# Reading side-chain swaps in a minibinder

The target, an Actinomycetes protein of the nuclear transport factor 2 family: MNLEERVLRLEAAELARGLLNTYSHVLDDPRPETVAALFAEDAVLTTPSASVRGRAEIQAWYEKAFAADPSRKRHFLVHPRVTWLGDFRVRVESSFLFTGRADRRSVIGWGDYDDVIAVGGEPKFVRKDIVPSLATDLAAGWAL

The starting minibinder: GKVMTREEMVEFLKKKLREYAEEYKDDGEGDVDDEDIDEIAESTPAIMLFLYFGDEFFDDDDDDDDDDEERQENQQEFFRDLVKNYRNR

Folding the sequences together gives this model.
């Protein structure tokens, strides 16, 4: 692999991690259109309950999610692992942790992201898979 | 329909947990009483409910949209994990 290809792959990885960091920031000041703008026009979002195709449909999904849980959250992206897929695409496997608060309640939760990001122009999610693991009120906890 | 409130989502989860507990009563994995179900449901953040039941909160016609086996399997695993994390058996 020549120097140009090595630099390209390093830049791709940095751009992809940057998009994930931006995603976490955007979730903490949640606006559906701002989150949806991070997705490609024909992107796919998957969750345990949905497979949503297209930027407009993804925007609608985030609008519903933010309405369903308007609690104030902080998201922390952890240990992204980047794999070069070719054609200016990378796969990123990462975890998220969030804390939240609402109505005198404190919450914590975590899970994983499995993403494909296009980096040939402005970085965009082509696919985002959200795989939640556990979340709970801190007063109850997850280990008794 | 409108977006369910947290209280409505919690009551939805209690209903689902009672159904789970009844279905798996003889397995030991569904051995939770009504007080346990209340505590589990009230300690579960609304975003988790949305991630596992999303359209069921916003669709007031027929929530029996059962052509998605993966969603139903994810929901069953969710209930199993909630019960196990709440109580060791």
């Amino acid at each position: 692999m020549n120097l140009e290809e090595r630099v390209l792959r390093l830049e791709a990885a940095e751009l992809a991690r940057g998009l994930l960091n931006t995603y976490s920031h955007v979730l903490d000041d949640p606006r559906p259109e701002t989150v949806a703008a991070l997705f490609a026009e024909d992107a796919v979002l998957t969750t345990p309950s949905a497979s949503v195709r297209g930027r407009a449909e993804i925007q609608a999904w985030y609008e519903k999610a933010f309405a369903a849980d308007p609690s104030r959250k902080r998201h922390f992206l952890v240990h992204p692992r980047v794999t070069w897929l070719g054609d200016f695409r990378v796969r990123v496997e990462s975890s998220f942790l969030f804390t939240g608060r609402a109505d005198r309640r404190s919450v914590i939760g975590w899970g994983d992201y499995d993403d494909v990001i296009a980096v040939g122009g402005e970085p965009k999610f082509v696919r985002k898979d959200i795989v939640p693991s556990l979340a709970t009120d801190l007063a109850a906890g997850w280990a008794l | 329909g409108k977006v369910m409130t947290r209280e409505e989502m919690v009551e939805f989860l209690k209903k689902k947990l009672r159904e789970y507990a009844e279905e798996y009563k003889d397995d030991g994995e569904g051995d939770v009483d009504d007080e346990d179900i209340d505590e589990i449901a009230e300690s579960t953040p609304a975003i988790m409910l949305f991630l596992y039941f999303g359209d069921e909160f916003f669709d007031d016609d027929d929530d029996d949209d059962d052509d998605d086996e993966e969603r139903q399997e994810n929901q069953q695993e969710f209930f199993r994990d909630l019960v196990k994390n709440y109580r060791n058996r």

The target site spans a helix (Trp61 to Ala68), strand residues including Thr47, Lys73, Phe98 and Pro132 to Asp137, and loops carrying Pro48, Ser49, Asp69 and Trp142. All structures and binding outcomes here are predictions, with no experiments behind them. Each variant makes swaps in the reference, the best binder so far.

## 1. I47V/N74Q

What would you expect from applying I47V/N74Q to the starting binder?

Prediction: Probably weaker binding. In binder helix 3, Val47 keeps isoleucine's contacts with target Asp69, Lys73 and Phe98. In helix 4, the longer Gln74 loses asparagine's hydrogen bond to the target's Pro48 backbone. Either the smaller side chain or the missing bond could be responsible.

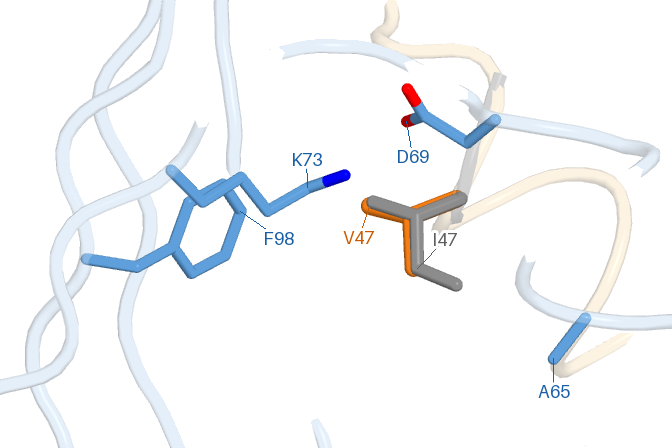
I47V near target Asp69, Lys73 and Phe98, with the old side chain gray, the new one orange and target residues blue. These views use one predicted model apiece and draw its polar contacts as dashes; the description keeps to bonds found in a majority of the models.

## 2. I47F/R71N

If I47F/R71N were the only difference from the reference, would binding stay the same?

Prediction: No, it would decrease. Phe47 retains target Asp69 and Phe98 but loses Lys73, suggesting that a flat ring fits less well than branched isoleucine. Asn71, in binder helix 4, adds a hydrogen bond to the backbone of target Ser49, yet the pair still falls short.

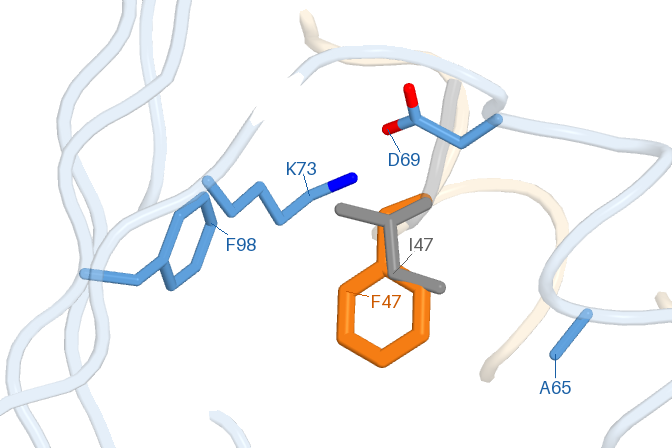
I47F near target Asp69, Lys73 and Phe98.

## 3. I47A/N74L

Is the I47A/N74L version a better binder than the reference?

Prediction: No, it is far poorer. Ala47 reaches neither Lys73 nor Phe98 on the target, and nonpolar Leu74 cannot hydrogen-bond to target Pro48. New backbone hydrogen bonds elsewhere do not compensate. Isoleucine's size and shape seem to matter, although position 47 never changes alone.

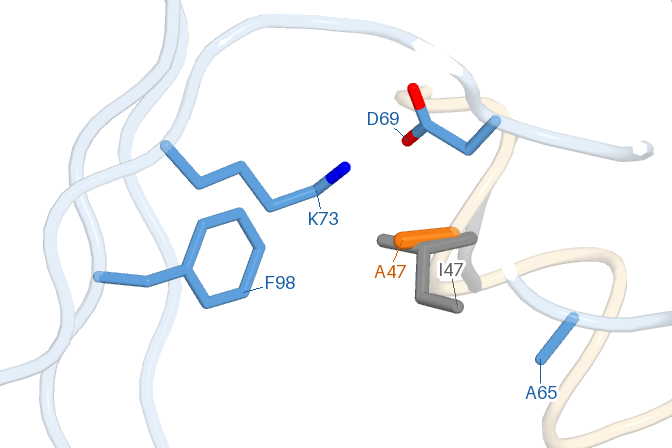
I47A near target Asp69, Lys73 and Phe98.

## 4. G54T/R71D

Does G54T/R71D leave the binder's affinity intact?

Prediction: No, affinity drops. Binder loop residue Gly54 only grazes target Ser49, whereas Thr54 hydrogen-bonds to it. Asp71 rests against that serine as arginine did. These contacts do not explain the drop, though the loop may need glycine's backbone freedom.

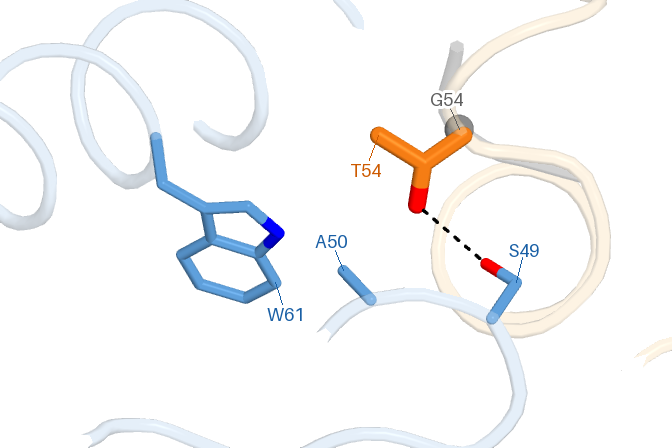
G54T near target Ser49, Ala50 and Trp61.

## 5. G54Y/N85M

How would you expect G54Y/N85M to affect binding?

Prediction: Binding likely weakens. Tyr54 lies against target Ala50, Trp61 and Lys64 and hydrogen-bonds to Ser49 and Lys64. In binder helix 4, Met85 trades asparagine's contact with target Leu134 for Trp142. Added contacts again bring no net gain, perhaps because glycine is lost.

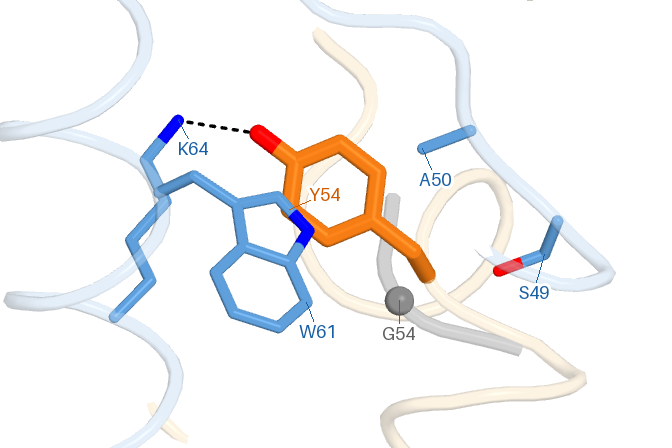
G54Y near target Ser49, Ala50, Trp61 and Lys64.

## 6. M48L/Y52L

With M48L/Y52L as the only change, would binding hold steady?

Prediction: No, it would fall sharply. In binder helix 3, Leu48 keeps methionine's contacts with target Pro132, Leu134 and Ala135. Tyr52 spanned target Pro48 and Pro132, but Leu52 reaches only Pro48. Binder Asn74 also loses its hydrogen bond, and Asn85 leaves target Leu134. Aromatic rings pack well against proline, so losing tyrosine is a plausible cause.

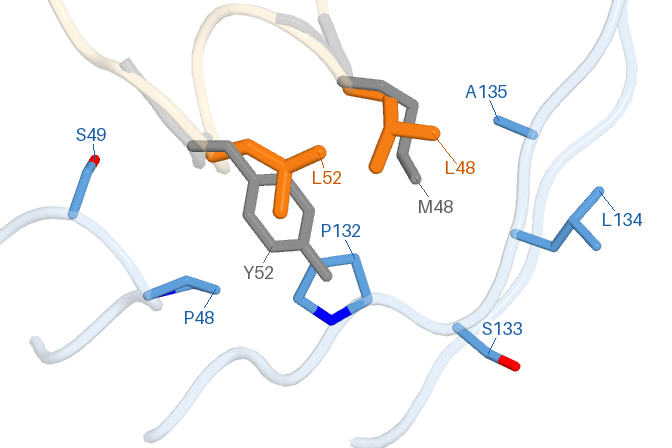
M48L/Y52L near target Pro48, Pro132, Leu134 and Ala135.

## 7. F50E/F58Y

Does the F50E/F58Y variant bind better than the reference?

Prediction: No, it binds far worse. Phe50, in binder helix 3, covers target Trp61, Lys64, Ala65 and Ala68; Glu50 keeps only Lys64 and Ala65. In the following loop, Tyr58 scarcely reaches the lysine that Phe58 leaned on. This largely nonpolar patch probably suits a ring better than a carboxylate.

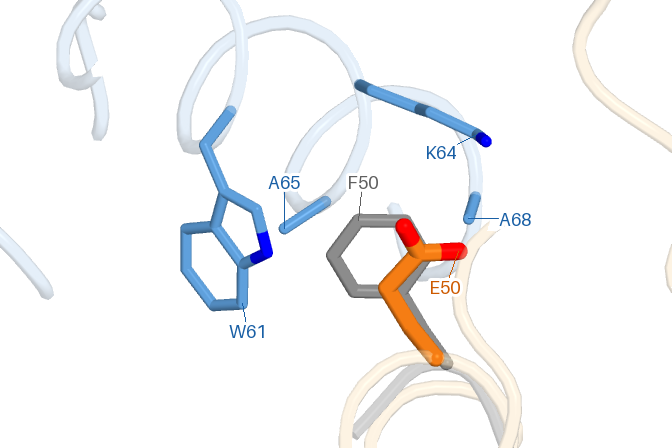
F50E near target Trp61, Lys64, Ala65 and Ala68.

## 8. F50L/F58L

Is affinity preserved after F50L/F58L?

Prediction: No, it declines. Leu50 holds target Trp61 and Ala65 and gains a backbone hydrogen bond to Ser49, but loses Lys64 and Ala68. Leu58 stays on target Lys64, while binder Ile47 leaves Lys73. The decline is milder than with F50E/F58Y, suggesting that nonpolar character helps and the ring's breadth helps further.

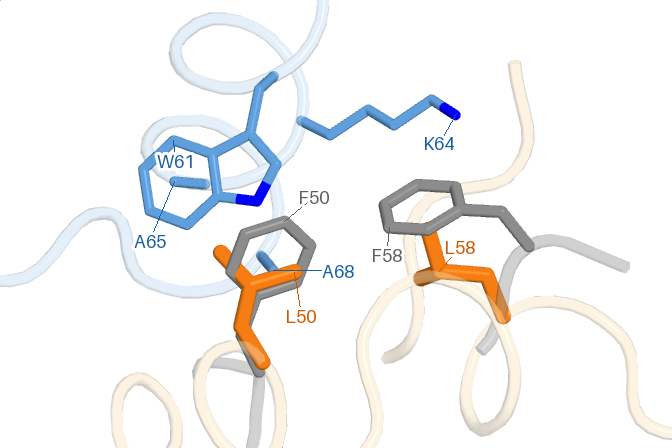
F50L/F58L near target Trp61, Lys64, Ala65 and Ala68.

## 9. V3P/A46S

What should happen to binding with V3P/A46S?

Prediction: It probably strengthens. Pro3, near the binder's N-terminus, touches target Ala67 as valine did. Ser46, at the start of helix 3, keeps alanine's contact with target Asp69. Binder Met9 loses target Ala68. The contacts do not account for the gain, though proline may stiffen the loop and serine may favor the helix start. This variant becomes the reference.

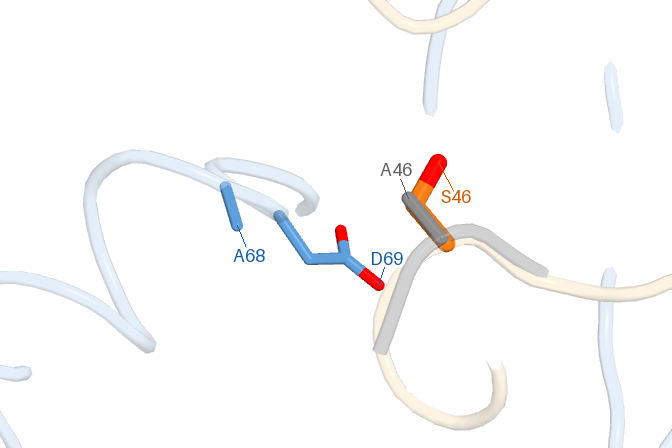
A46S near target Ala68 and Asp69.

## 10. R6D/L51Y

If only R6D/L51Y separated a variant from the new reference, would binding be unchanged?

Prediction: No, it would be much weaker. In binder helix 1, Arg6 touches target Arg105 despite their like charges; Asp6 makes no lasting contact. In helix 3, Tyr51 keeps leucine's packing on target Thr47, Trp61 and Pro132 and its backbone bonds to Ser49, and adds Ile130. Binder Ile47 loses target Lys73, so the larger ring may displace the helix, though Asp6 could also be responsible.

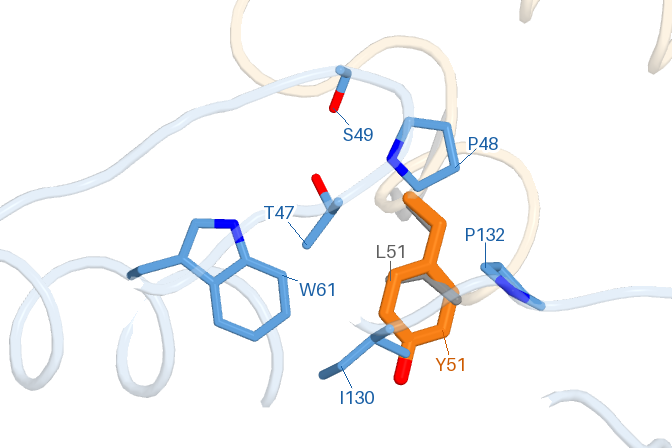
L51Y near target Thr47, Ser49, Trp61, Ile130 and Pro132.

## 11. F57L/R71I

Is the F57L/R71I version a better binder than the reference?

Prediction: Yes, it is the better binder. Binder loop position 57 has no steady target contact with either side chain, and Ile71 replaces arginine against target Ser49. Binder Pro3 and Met9 both gain target Ala68. A subtle reseating may help, but neither swap can be credited alone. Both carry forward into the new reference.

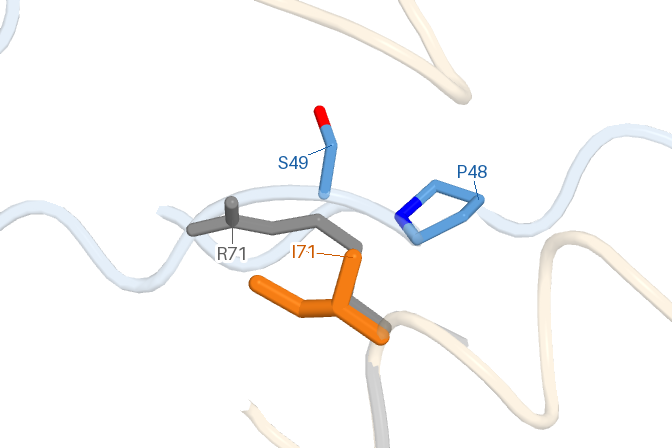
R71I near target Pro48 and Ser49.

## 12. D65E/K84V

Does D65E/K84V leave affinity intact?

Prediction: Yes, it is about the same. Neither binder position, 65 in a loop or 84 in helix 4, holds a target contact before or after, which probably explains the tolerance. The reference stays.

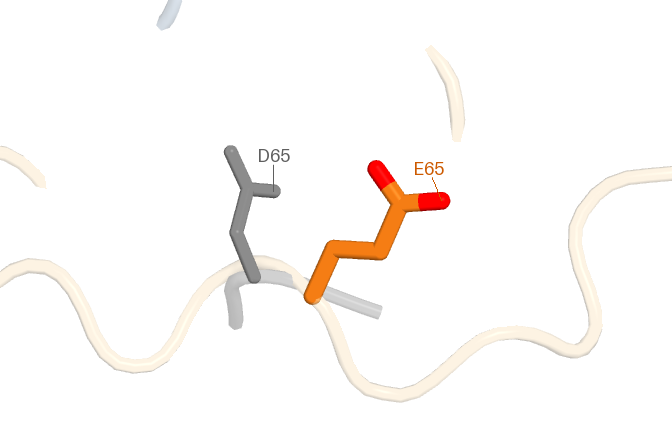
D65E, with no target residue close enough to draw.

## 13. R6G/R89D

What would you expect from R6G/R89D?

Prediction: Much weaker binding, most likely. In the reference, the binder's terminal Arg89 hydrogen-bonds to the backbone of target Gly141 and lies against Trp142 and Leu144. Asp89 loses all of this. Gly6 only brushes target Ala67 and Ala68, binder Pro3 leaves both, and Ile47 leaves target Lys73. A lost terminal anchor and a glycine-loosened helix 1 are both plausible causes.

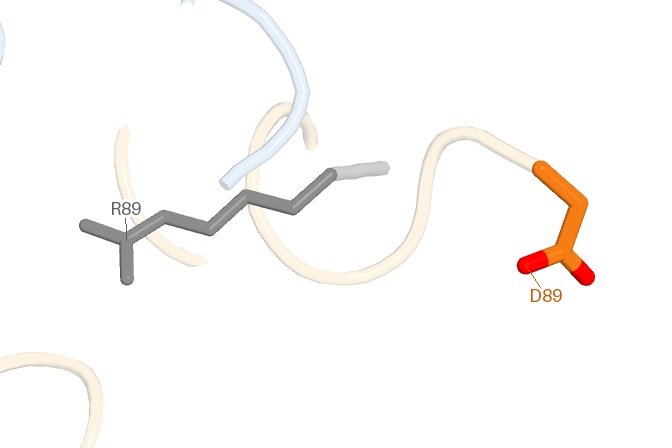
R89D, with the old binder laid onto the new pose and no target residue close enough to draw.

## 14. M9Q/Q72R

With M9Q/Q72R as the only difference, would binding remain the same?

Prediction: Yes, roughly. In binder helix 1, Gln9 replaces methionine's packing on target Ala68 with a hydrogen bond to its backbone, while Pro3 loses that alanine. Position 72, in helix 4, stays out of contact. The gains and losses may cancel, and the reference stays.

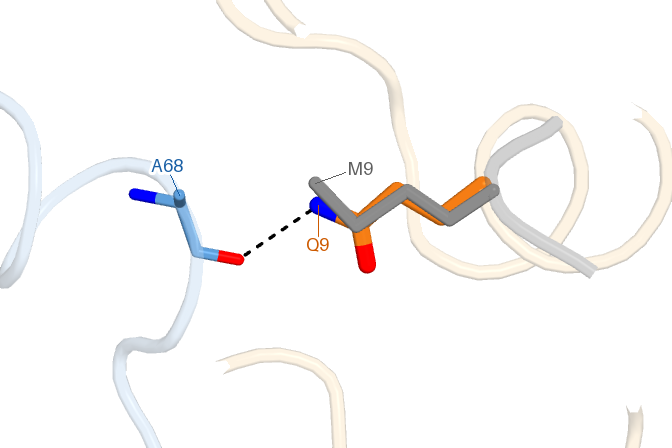
M9Q near target Ala68.

## 15. D64A/E73R

Does the D64A/E73R variant bind better than the reference?

Prediction: No, they are on par. Removing a charge at binder loop position 64 and reversing one at 73 in helix 4 probably matters little because neither engages the target. The reference stays.

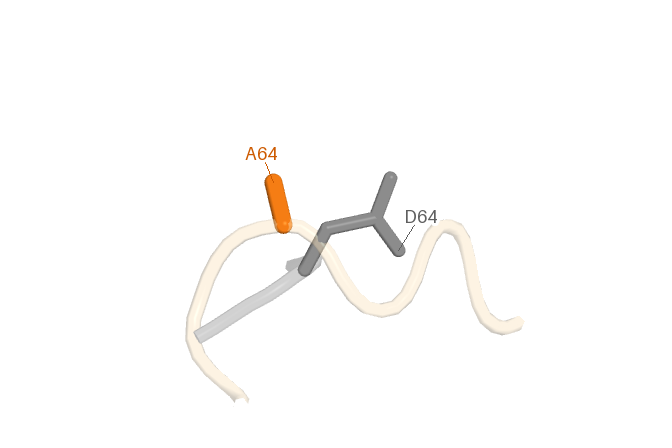
D64A, with no target residue close enough to draw.

## 16. P45K/I71L

Is affinity preserved after P45K/I71L?

Prediction: No, it drops steeply. Just before binder helix 3, Lys45 keeps proline's contacts with target Val107, Ala135 and Thr136. It forms a salt bridge with target Asp137 but also approaches the like-charged Arg105. Leu71 loses target Ser49, and binder Ile47 and Asn85 lose target Lys73 and Leu134, respectively. Proline's rigidity may be needed to seat the helix, though the leucine could share the blame.

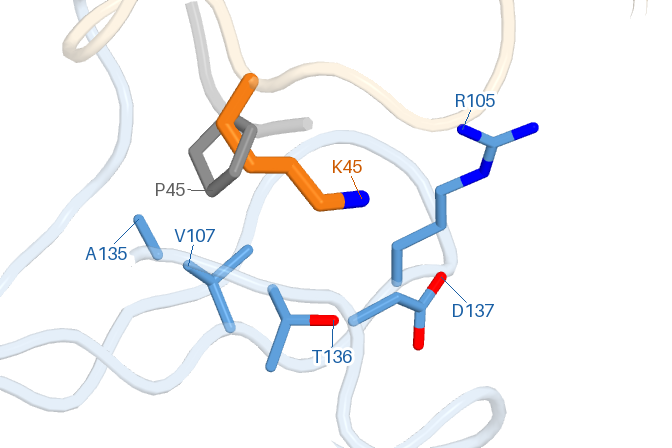
P45K near target Arg105, Val107, Ala135, Thr136 and Asp137.

## The resulting design

The best design overall is variant 11, carrying V3P/A46S/F57L/R71I: GKPMTREEMVEFLKKKLREYAEEYKDDGEGDVDDEDIDEIAESTPSIMLFLYFGDELFDDDDDDDDDDEEIQENQQEFFRDLVKNYRNR

It is predicted to bind far better than the starting binder, with a confidently modelled interface. Helix 3 remains central, flanked by a backbone hydrogen bond from binder Ser43 to target Asp137 and a salt bridge from binder Asp55 to target Lys64.

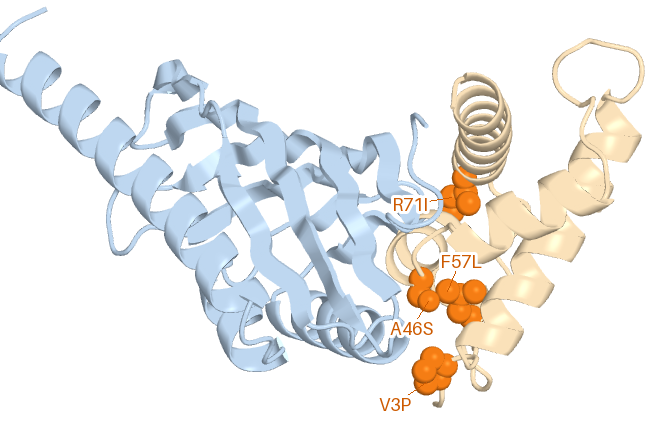
The whole final complex, with the target pale blue, the binder pale orange and side chains that differ from the start as orange spheres.

## What the target wants

Because every variant pairs two swaps, preferences at single positions are inferences. The predictions favor a closely fitted nonpolar face on and beside binder helix 3: rigid Pro45 against target Val107, branched Ile47 reaching Lys73 and Phe98, Met48 on Leu134, aromatic Phe50 over Trp61 and its helix, medium-sized Leu51 by Thr47, and Tyr52 spanning Pro48 and Pro132.

Around that core, they favor binder Asn74 and Arg89 as hydrogen-bond donors to the target backbone, along with Arg6, Gly54 and Phe58, and the pairs Pro3/Ser46 and Leu57/Ile71. Binder positions 9, 64, 65, 72, 73 and 84 tolerate the swaps tried.

The predictions argue against shrinking the central aromatics, putting charge at binder positions 45 or 50, enlarging Leu51, or pulling Ile47 away from target Lys73. An extra hydrogen bond or salt bridge is no assurance of better predicted binding, especially when existing packing is lost.